# Side-chain changes in a minibinder against MmarC6_0221

The starting design was a 63-residue minibinder that lay with its third helix against a largely helical face of the target, the UPF0305 protein MmarC6_0221 from Methanococcus maripaludis. All structures were predicted, and all outcomes came from scoring their interfaces rather than from measurement.

Target sequence: MKSRNFFSKLKEESYDVGIFDLMNAKVYLEKDLTYLPEDYKKGYLEDFFTFFPEVLREIKNKTEEEIEDFEINEEEIKKVDSRICSMGSIGASRDSYEKLVKTVINYLIFINKRPLHALTTRFPGGKQIIEKNGNYYCPIKNAQSNELSICEFCICKDLNEL

Starting design: NEEKEKRIKKILKKVLKILKSSDNLKKGMRVAKKVAEKSEDFTKEEKKAVKDFIKLYGFLNKN

The predicted pose of the binder on its target:
């Protein structure tokens, strides 16, 4: 699939993600994070309150001409979508969360090729994503190695590789 | 819980009208914050929901 065609699809989907979807997704995310340590929850909620809305706005405003044209493996798109669909509990707030995450995550992975967290986000121990020698290194890359995690598709390498 | 969620949604719809009625994003957010802060009828949870909503609206719509 051509990247510009996939971006056009994501851009169209982004118009279906509104402010009430963001609020519903926040409620869903808070419930899904119940068992995590408080500092870890803060990182995810901070991303949700700042990074994801900013990325969503970027998608809505960017034109197809601003996207470099390249081929995307459709099988990888299907893997990411399947992982997102298998995440979390079922319910109406889940639908808003899934819609938001599908749009934002697919853009970051396949179009923009950026980390799935803001570079300013702080994780437990005050750690952050590090950019070095053209690579990104994430302190939580393998901390959530389960079937609910999308970290395997993130461009970041494990911080421990430094 | 369903009645609480319905009430919060009604409050947020009113807040959205305030935000959209302003010709300037920062002015709309300031007015909406002031309305929520002065409300004697809103619970602590409802005020938090309004605060979160205004914050998200700001990030979604900033230039």
């Amino acid at each position: 699939m051509k990247s510009r065609n996939f971006f056009s699809k994501l851009k169209e989907e982004s118009y279906d993600v509104g402010i009430f979807d963001l609020m519903n997704a926040k409620v869903y995310l808070e419930k899904d994070l119940t068992y995590l340590p408080e500092d870890y929850k803060k990182g995810y909620l901070e991303d949700f309150f700042t990074f994801f809305p900013e990325v969503l706005r970027e998608i809505k405003n960017k034109t197809e001409e601003e996207i470099e044209d390249f081929e995307i493996n459709e099988e990888e798109i299907k893997k990411v979508d399947s992982r997102i669909c298998s995440m979390g509990s079922i319910g109406a707030s889940r639908d808003s969360y899934e819609k938001l995450v599908k749009t934002v995550i697919n853009y970051l992975i396949f179009i923009n090729k950026r980390p799935l967290h803001a570079l300013t986000t702080r994780f437990p121990g005050g750690k952050q994503i590090i950019e070095k020698n053209g690579n990104y290194y994430c302190p939580i890359k393998n901390a959530q190695s389960n079937e609910l995690s999308i970290c395997e598709f993130c461009i970041c390498k494990d911080l421990n590789e430094l | 819980n369903e009645e609480k969620e319905k009430r919060i949604k009604k409050i947020l719809k009113k807040v959205l009208k305030i935000l959209k009625s302003s010709d300037n994003l920062k002015k709309g957010m300031r007015v909406a914050k002031k309305v929520a802060e002065k409300s004697e009828d809103f619970t602590k949870e409802e005020k938090k929901a309004v605060k979160d909503f205004i914050k998200l609206y700001g990030f979604l719509n900033k230039n």

Binder Phe53, Leu56 and Leu60 covered a hydrophobic patch made of target Ile19, Phe20, Leu22, Met23, Phe49 and Leu56. On one side, binder Asp52 formed a salt bridge with target Lys26. On the other, binder Phe59 rested on target Thr50 and Glu54, and Lys62, in the binder's tail, paired with Glu54. The binder's first helix met target Phe20 through Leu12 and Lys13.

## D52Q

D52Q sharply decreased predicted affinity. Binder Asp52 had lain against target Met23 and Phe49 while pairing with Lys26. Glutamine cannot form that salt bridge, which may explain the loss, although the candidate could not be placed reliably enough to tell.

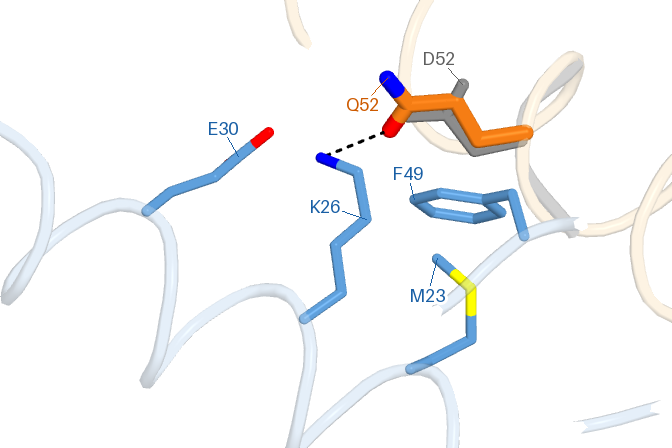
D52Q is shown with the old side chain in gray, the new one in orange and target Met23, Lys26, Glu30 and Phe49 in blue. These views use one predicted model apiece and draw its polar contacts as dashes; the text counts only contacts that most of the models share.

## F59R/L60F

F59R/L60F was inferior to the starting design by the score. Binder Phe59 had contacted target Thr50 and Glu54, and binder Leu60 had nestled against target Leu22 and Leu56. No dependable binding arrangement emerged, so neither the added charge nor the bulkier ring could be singled out.

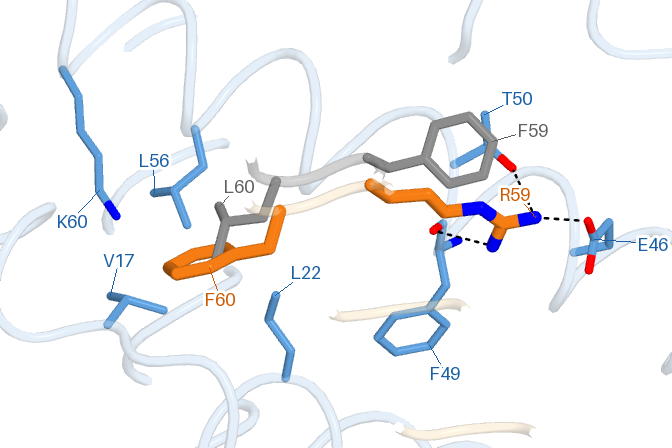
F59R/L60F is shown among target residues including Leu22, Phe49, Thr50 and Leu56.

## L16D/K62D

L16D/K62D left predicted affinity about the same. Binder Asp16, in the first helix, engaged target Phe20 more than the leucine had. Binder Asp62 kept a backbone hydrogen bond to target Arg57 but gave up the salt bridge to Glu54. The pairing of binder Asp52 with target Lys26 also disappeared, while binder Tyr57 settled onto target Ile19. Gains may have offset losses, and the starting design remained the running best.

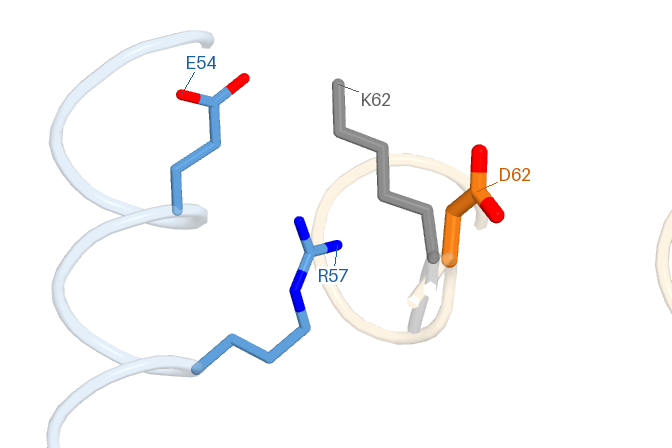
K62D is shown beside target Glu54 and Arg57.

## K48S

K48S was predicted to boost binding and became the running best. Lys48, in the binder's third helix, had held a positive charge near target Lys26, whereas serine made no lasting contact with the target. The benefit probably came from removing repulsion beside the lysine that partnered binder Asp52.

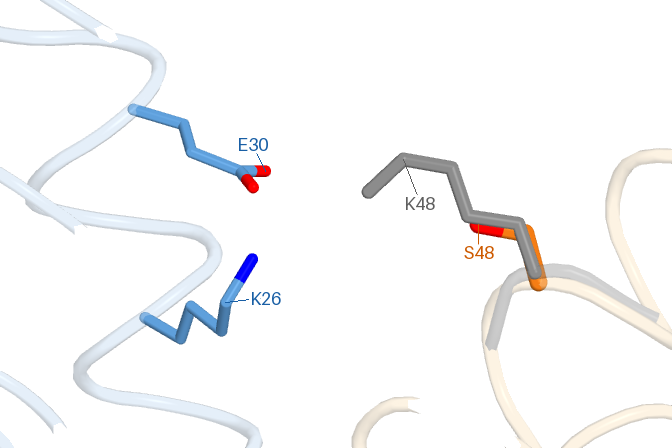
K48S is shown with target Lys26 and Glu30.

## K55R

Adding K55R to the K48S design decreased predicted affinity. In the running best, binder Lys55 formed a salt bridge with target Glu46. Arginine instead hydrogen-bonded to the backbone of target Phe49 and approached target Lys26. Binder Leu56 also lost contact with target Met23 and Phe49. Renewed repulsion and looser packing were plausible causes.

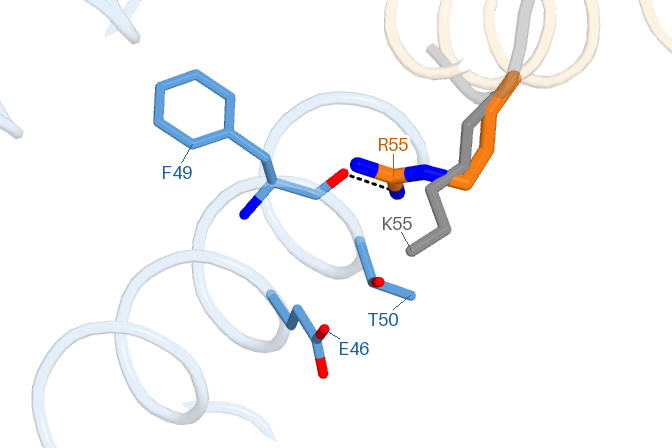
K55R is shown with target Glu46, Phe49 and Thr50.

## Y57V/F59H

By the score, Y57V/F59H was far inferior to the running best. Binder Tyr57 had only grazed target Ile19, but binder Phe59 had covered target Phe49, Thr50 and Glu54. A smaller, more polar ring might have covered that surface less well, but the candidate's placement was uncertain and the two changes could not be separated.

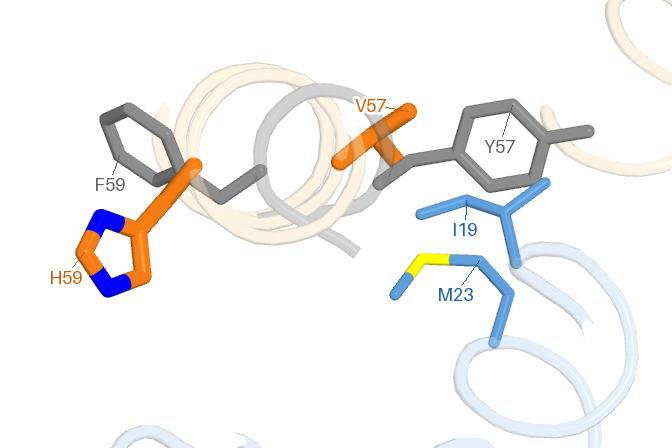
Y57V/F59H is shown near target Ile19 and Met23, with the old binder laid onto the new pose.

## K13S/F59K

Predicted affinity increased with K13S/F59K, and both changes joined K48S in the running best. Binder position 13 brushed target Phe20 before and after. Binder Lys59 kept the phenylalanine's contacts with target Phe49 and Thr50 and its backbone bond to Arg57, and it reached Pro53. It also added a salt bridge to target Glu46 and hydrogen bonds to Thr50 and the Phe49 backbone.

Lysine's hydrocarbon stem and charged tip seemed to suit this mixed surface, though neither change was tested alone. Nearby, binder Tyr57 gained contact with target Ile19, and binder Leu60 traded target Leu56 for Gly18.

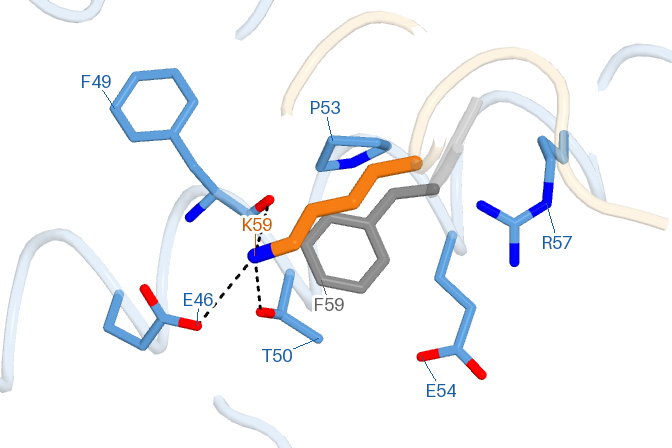
F59K is shown with target Glu46, Phe49, Thr50, Pro53, Glu54 and Arg57.

## K55R alongside Lys59

In this new background, K55R made little difference to the score and was not kept. Binder Arg55 preserved the lysine's salt bridge to target Glu46, although binder Lys59 slipped off target Pro53. Survival of that bridge may explain why arginine was tolerated this time.

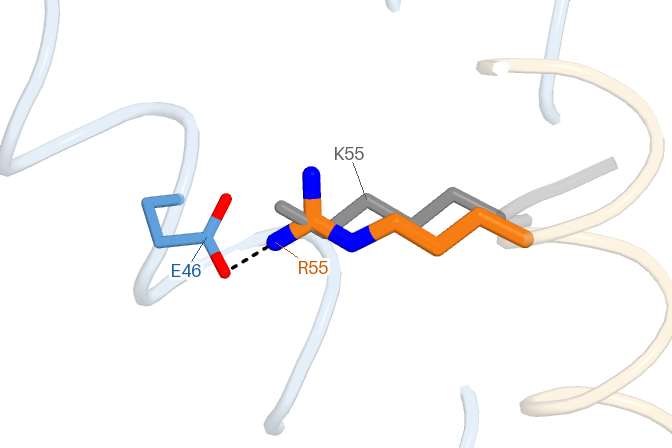
K55R is shown beside target Glu46.

## K62D

K62D alone was predicted to diminish binding greatly. Binder Lys62 had leaned on target Arg57 despite their like charges, and aspartate kept only the backbone hydrogen bond. Binder Lys59 also lost its links to target Glu46, Pro53 and the Phe49 backbone. Since K62D had been tolerated alongside L16D in the starting design, its cost apparently depended on context, perhaps on the disturbance of Lys59.

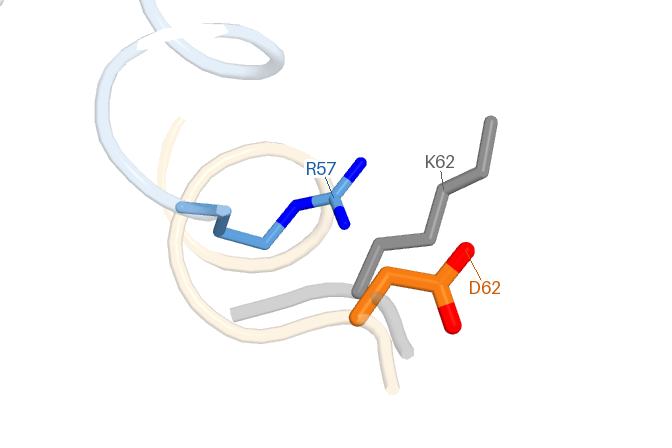
K62D is shown beside target Arg57.

## S13L

With S13L, predicted affinity held roughly steady, so serine stayed. Binder Leu13 sat against target Phe20, which serine had scarcely reached, and binder Asp52 gained packing. However, binder Lys55 lost its bridge to target Glu46 and binder Leu56 left target Met23, suggesting that contacts were redistributed with no net benefit.

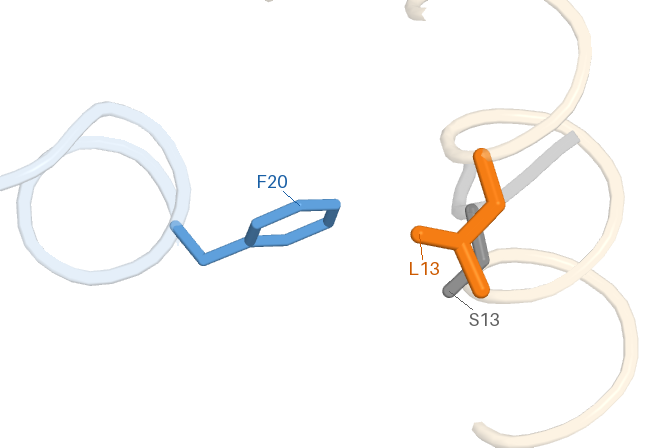
S13L is shown next to target Phe20.

## K59H/K62Q

The candidate carrying K59H/K62Q was inferior by the score. Binder His59 still touched target Thr50 and Pro53 and gained a hydrogen bond to Glu54, but it lacked lysine's polar links to Glu46, Phe49 and Thr50. Binder Gln62 retained the backbone bond to target Arg57 without resting against that residue. Either loss could have contributed.

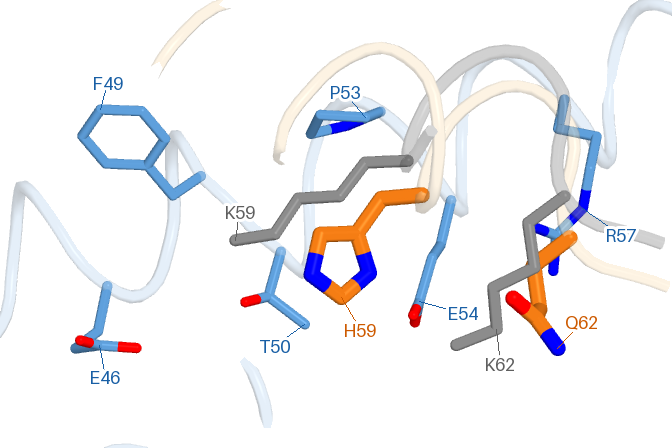
K59H/K62Q is shown with target Glu46, Phe49, Thr50, Pro53, Glu54 and Arg57.

## K62W

K62W caused a large decrease in predicted affinity. Like lysine, binder Trp62 lay against target Arg57 and bonded to it through the backbone. Elsewhere, binder Lys59 lost target Pro53 and binder Leu60 regained target Leu56. These small shifts did not explain so large a drop.

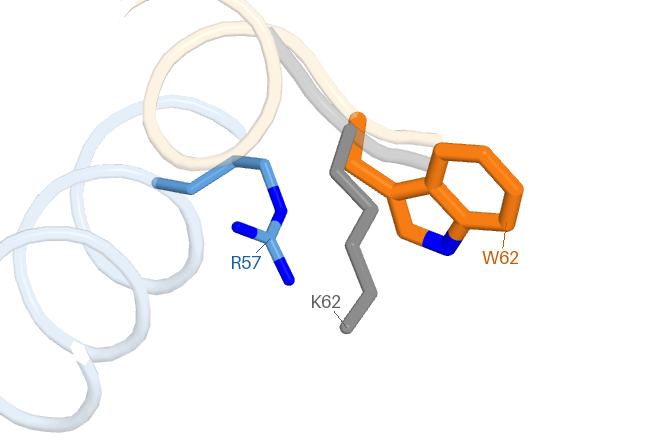
K62W is shown beside target Arg57.

## K9I/F53L

K9I/F53L was predicted to diminish binding substantially. Binder Phe53 had spanned target Ile19, Phe20 and Met23, whereas leucine missed Phe20. Binder Ile9 also lost the lysine's faint contact with that ring, and binder Leu56 and Tyr57 drew away from target Met23 and Ile19, respectively. Lost aromatic packing was a reasonable explanation, but F53L was not tested separately.

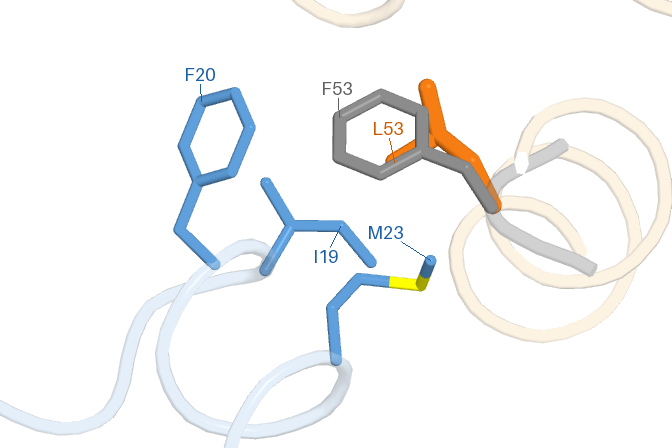
F53L is shown with target Ile19, Phe20 and Met23.

## L60I

Predicted affinity decreased with L60I. Binder Leu60 had contacted target Gly18, Ile19 and Leu22, and isoleucine exchanged Gly18 for Pro53. Binder Lys59 lost both target Pro53 and its bridge to Glu46, while binder Lys62 gained a bridge to target Glu54. Isoleucine branches closer to the backbone and may have crowded its neighbor.

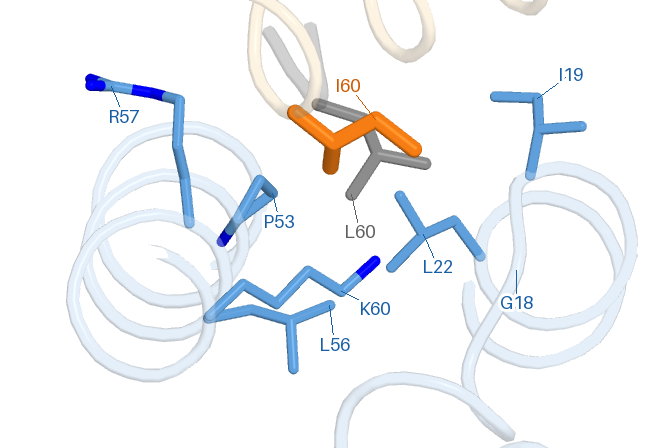
L60I is shown among target residues including Gly18, Ile19, Leu22 and Pro53.

## K59L

K59L was superior by the score and became the running best. Binder Leu59 rested on target Thr50, Pro53 and Glu54 and kept the backbone bond to Arg57, while binder Leu60 moved from target Gly18 back to target Leu56. The gain came even though binder positions 55 and 59 both lost their salt bridges to target Glu46. Exposed salt bridges often contribute little because water competes for the charges, so a compact nonpolar fit may have been worth more.

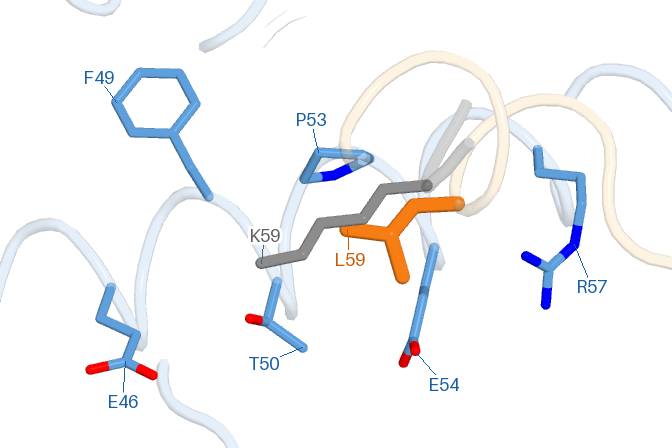
K59L is shown with target Glu46, Phe49, Thr50, Pro53, Glu54 and Arg57.

## L59Y/K62G

L59Y/K62G decreased predicted affinity steeply. Binder Tyr59 reached target Phe49 but lost leucine's contact with Pro53 and its backbone bond to Arg57. Binder Gly62 only skimmed target Arg57, losing lysine's packing and backbone bond. The bulky ring, a more flexible tail or both may have loosened this end of the interface.

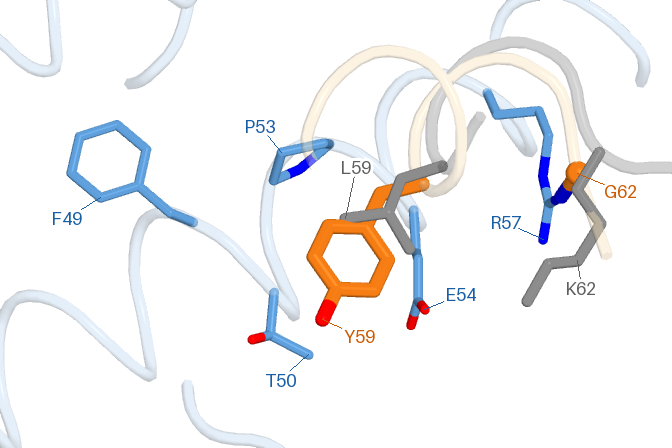
L59Y/K62G is shown with target Phe49, Thr50, Pro53, Glu54 and Arg57.

## L16M/L59Y

L16M/L59Y was far inferior by the score. Binder Met16, like leucine, stayed at the fringe of target Ile19 and Phe20. Binder Tyr59 kept the backbone bond to target Arg57 here but again missed Pro53. Its presence in both poorly scoring candidates cast suspicion on tyrosine without isolating its effect.

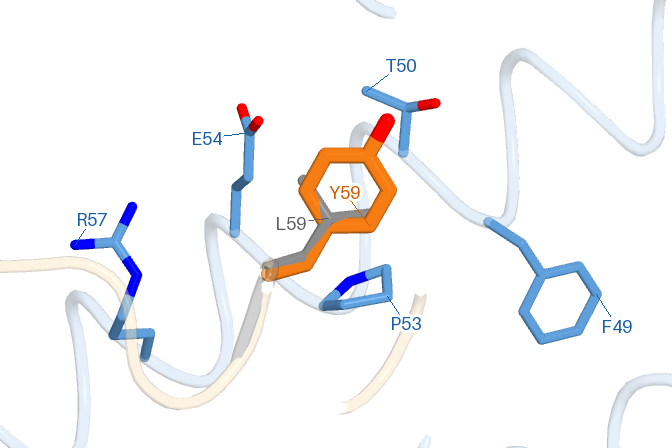
L59Y is shown with target Phe49, Thr50, Pro53, Glu54 and Arg57.

## K13S/K48S/F59L

The best design overall carried K13S/K48S/F59L. It was far superior to the starting design by the score, and its interface was predicted with confidence.

Final design: NEEKEKRIKKILSKVLKILKSSDNLKKGMRVAKKVAEKSEDFTKEEKSAVKDFIKLYGLLNKN

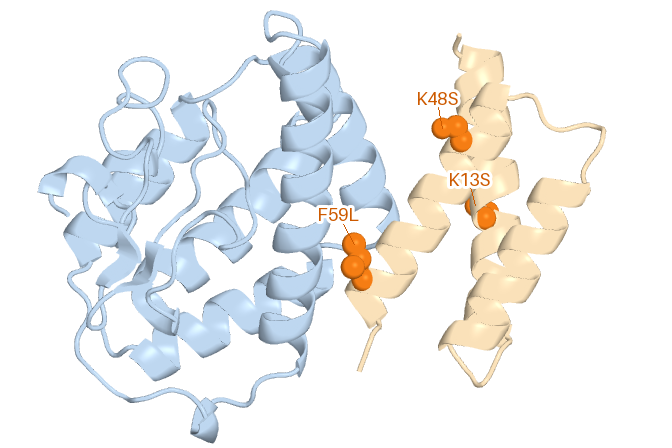
The whole final complex is shown with the target in pale blue, the binder in pale orange and the side chains that differ from the start as orange spheres.

The predictions favored a helix with a hydrophobic face: aromatic Phe53 over target Ile19, Phe20 and Met23, a leucine at binder position 56 on target Leu22, Met23 and Phe49, and another at 60 against target Leu22, Leu56 and Lys60. Binder Leu12 added cover for target Phe20. Near target Lys26, they favored an acidic binder Asp52 and a small, neutral residue at 48. At the opposite end, they preferred leucine at binder position 59, over target Thr50, Pro53 and Glu54, and lysine at 62, with both positions making backbone hydrogen bonds to target Arg57.

The binder changes to avoid, by these predictions, were glutamine at 52, added positive charge near target Lys26, isoleucine at 60, and tryptophan or, depending on context, aspartate at 62. Leucine at 53 and tyrosine, histidine or arginine at 59 were also disfavored, though only in candidates that carried a second change.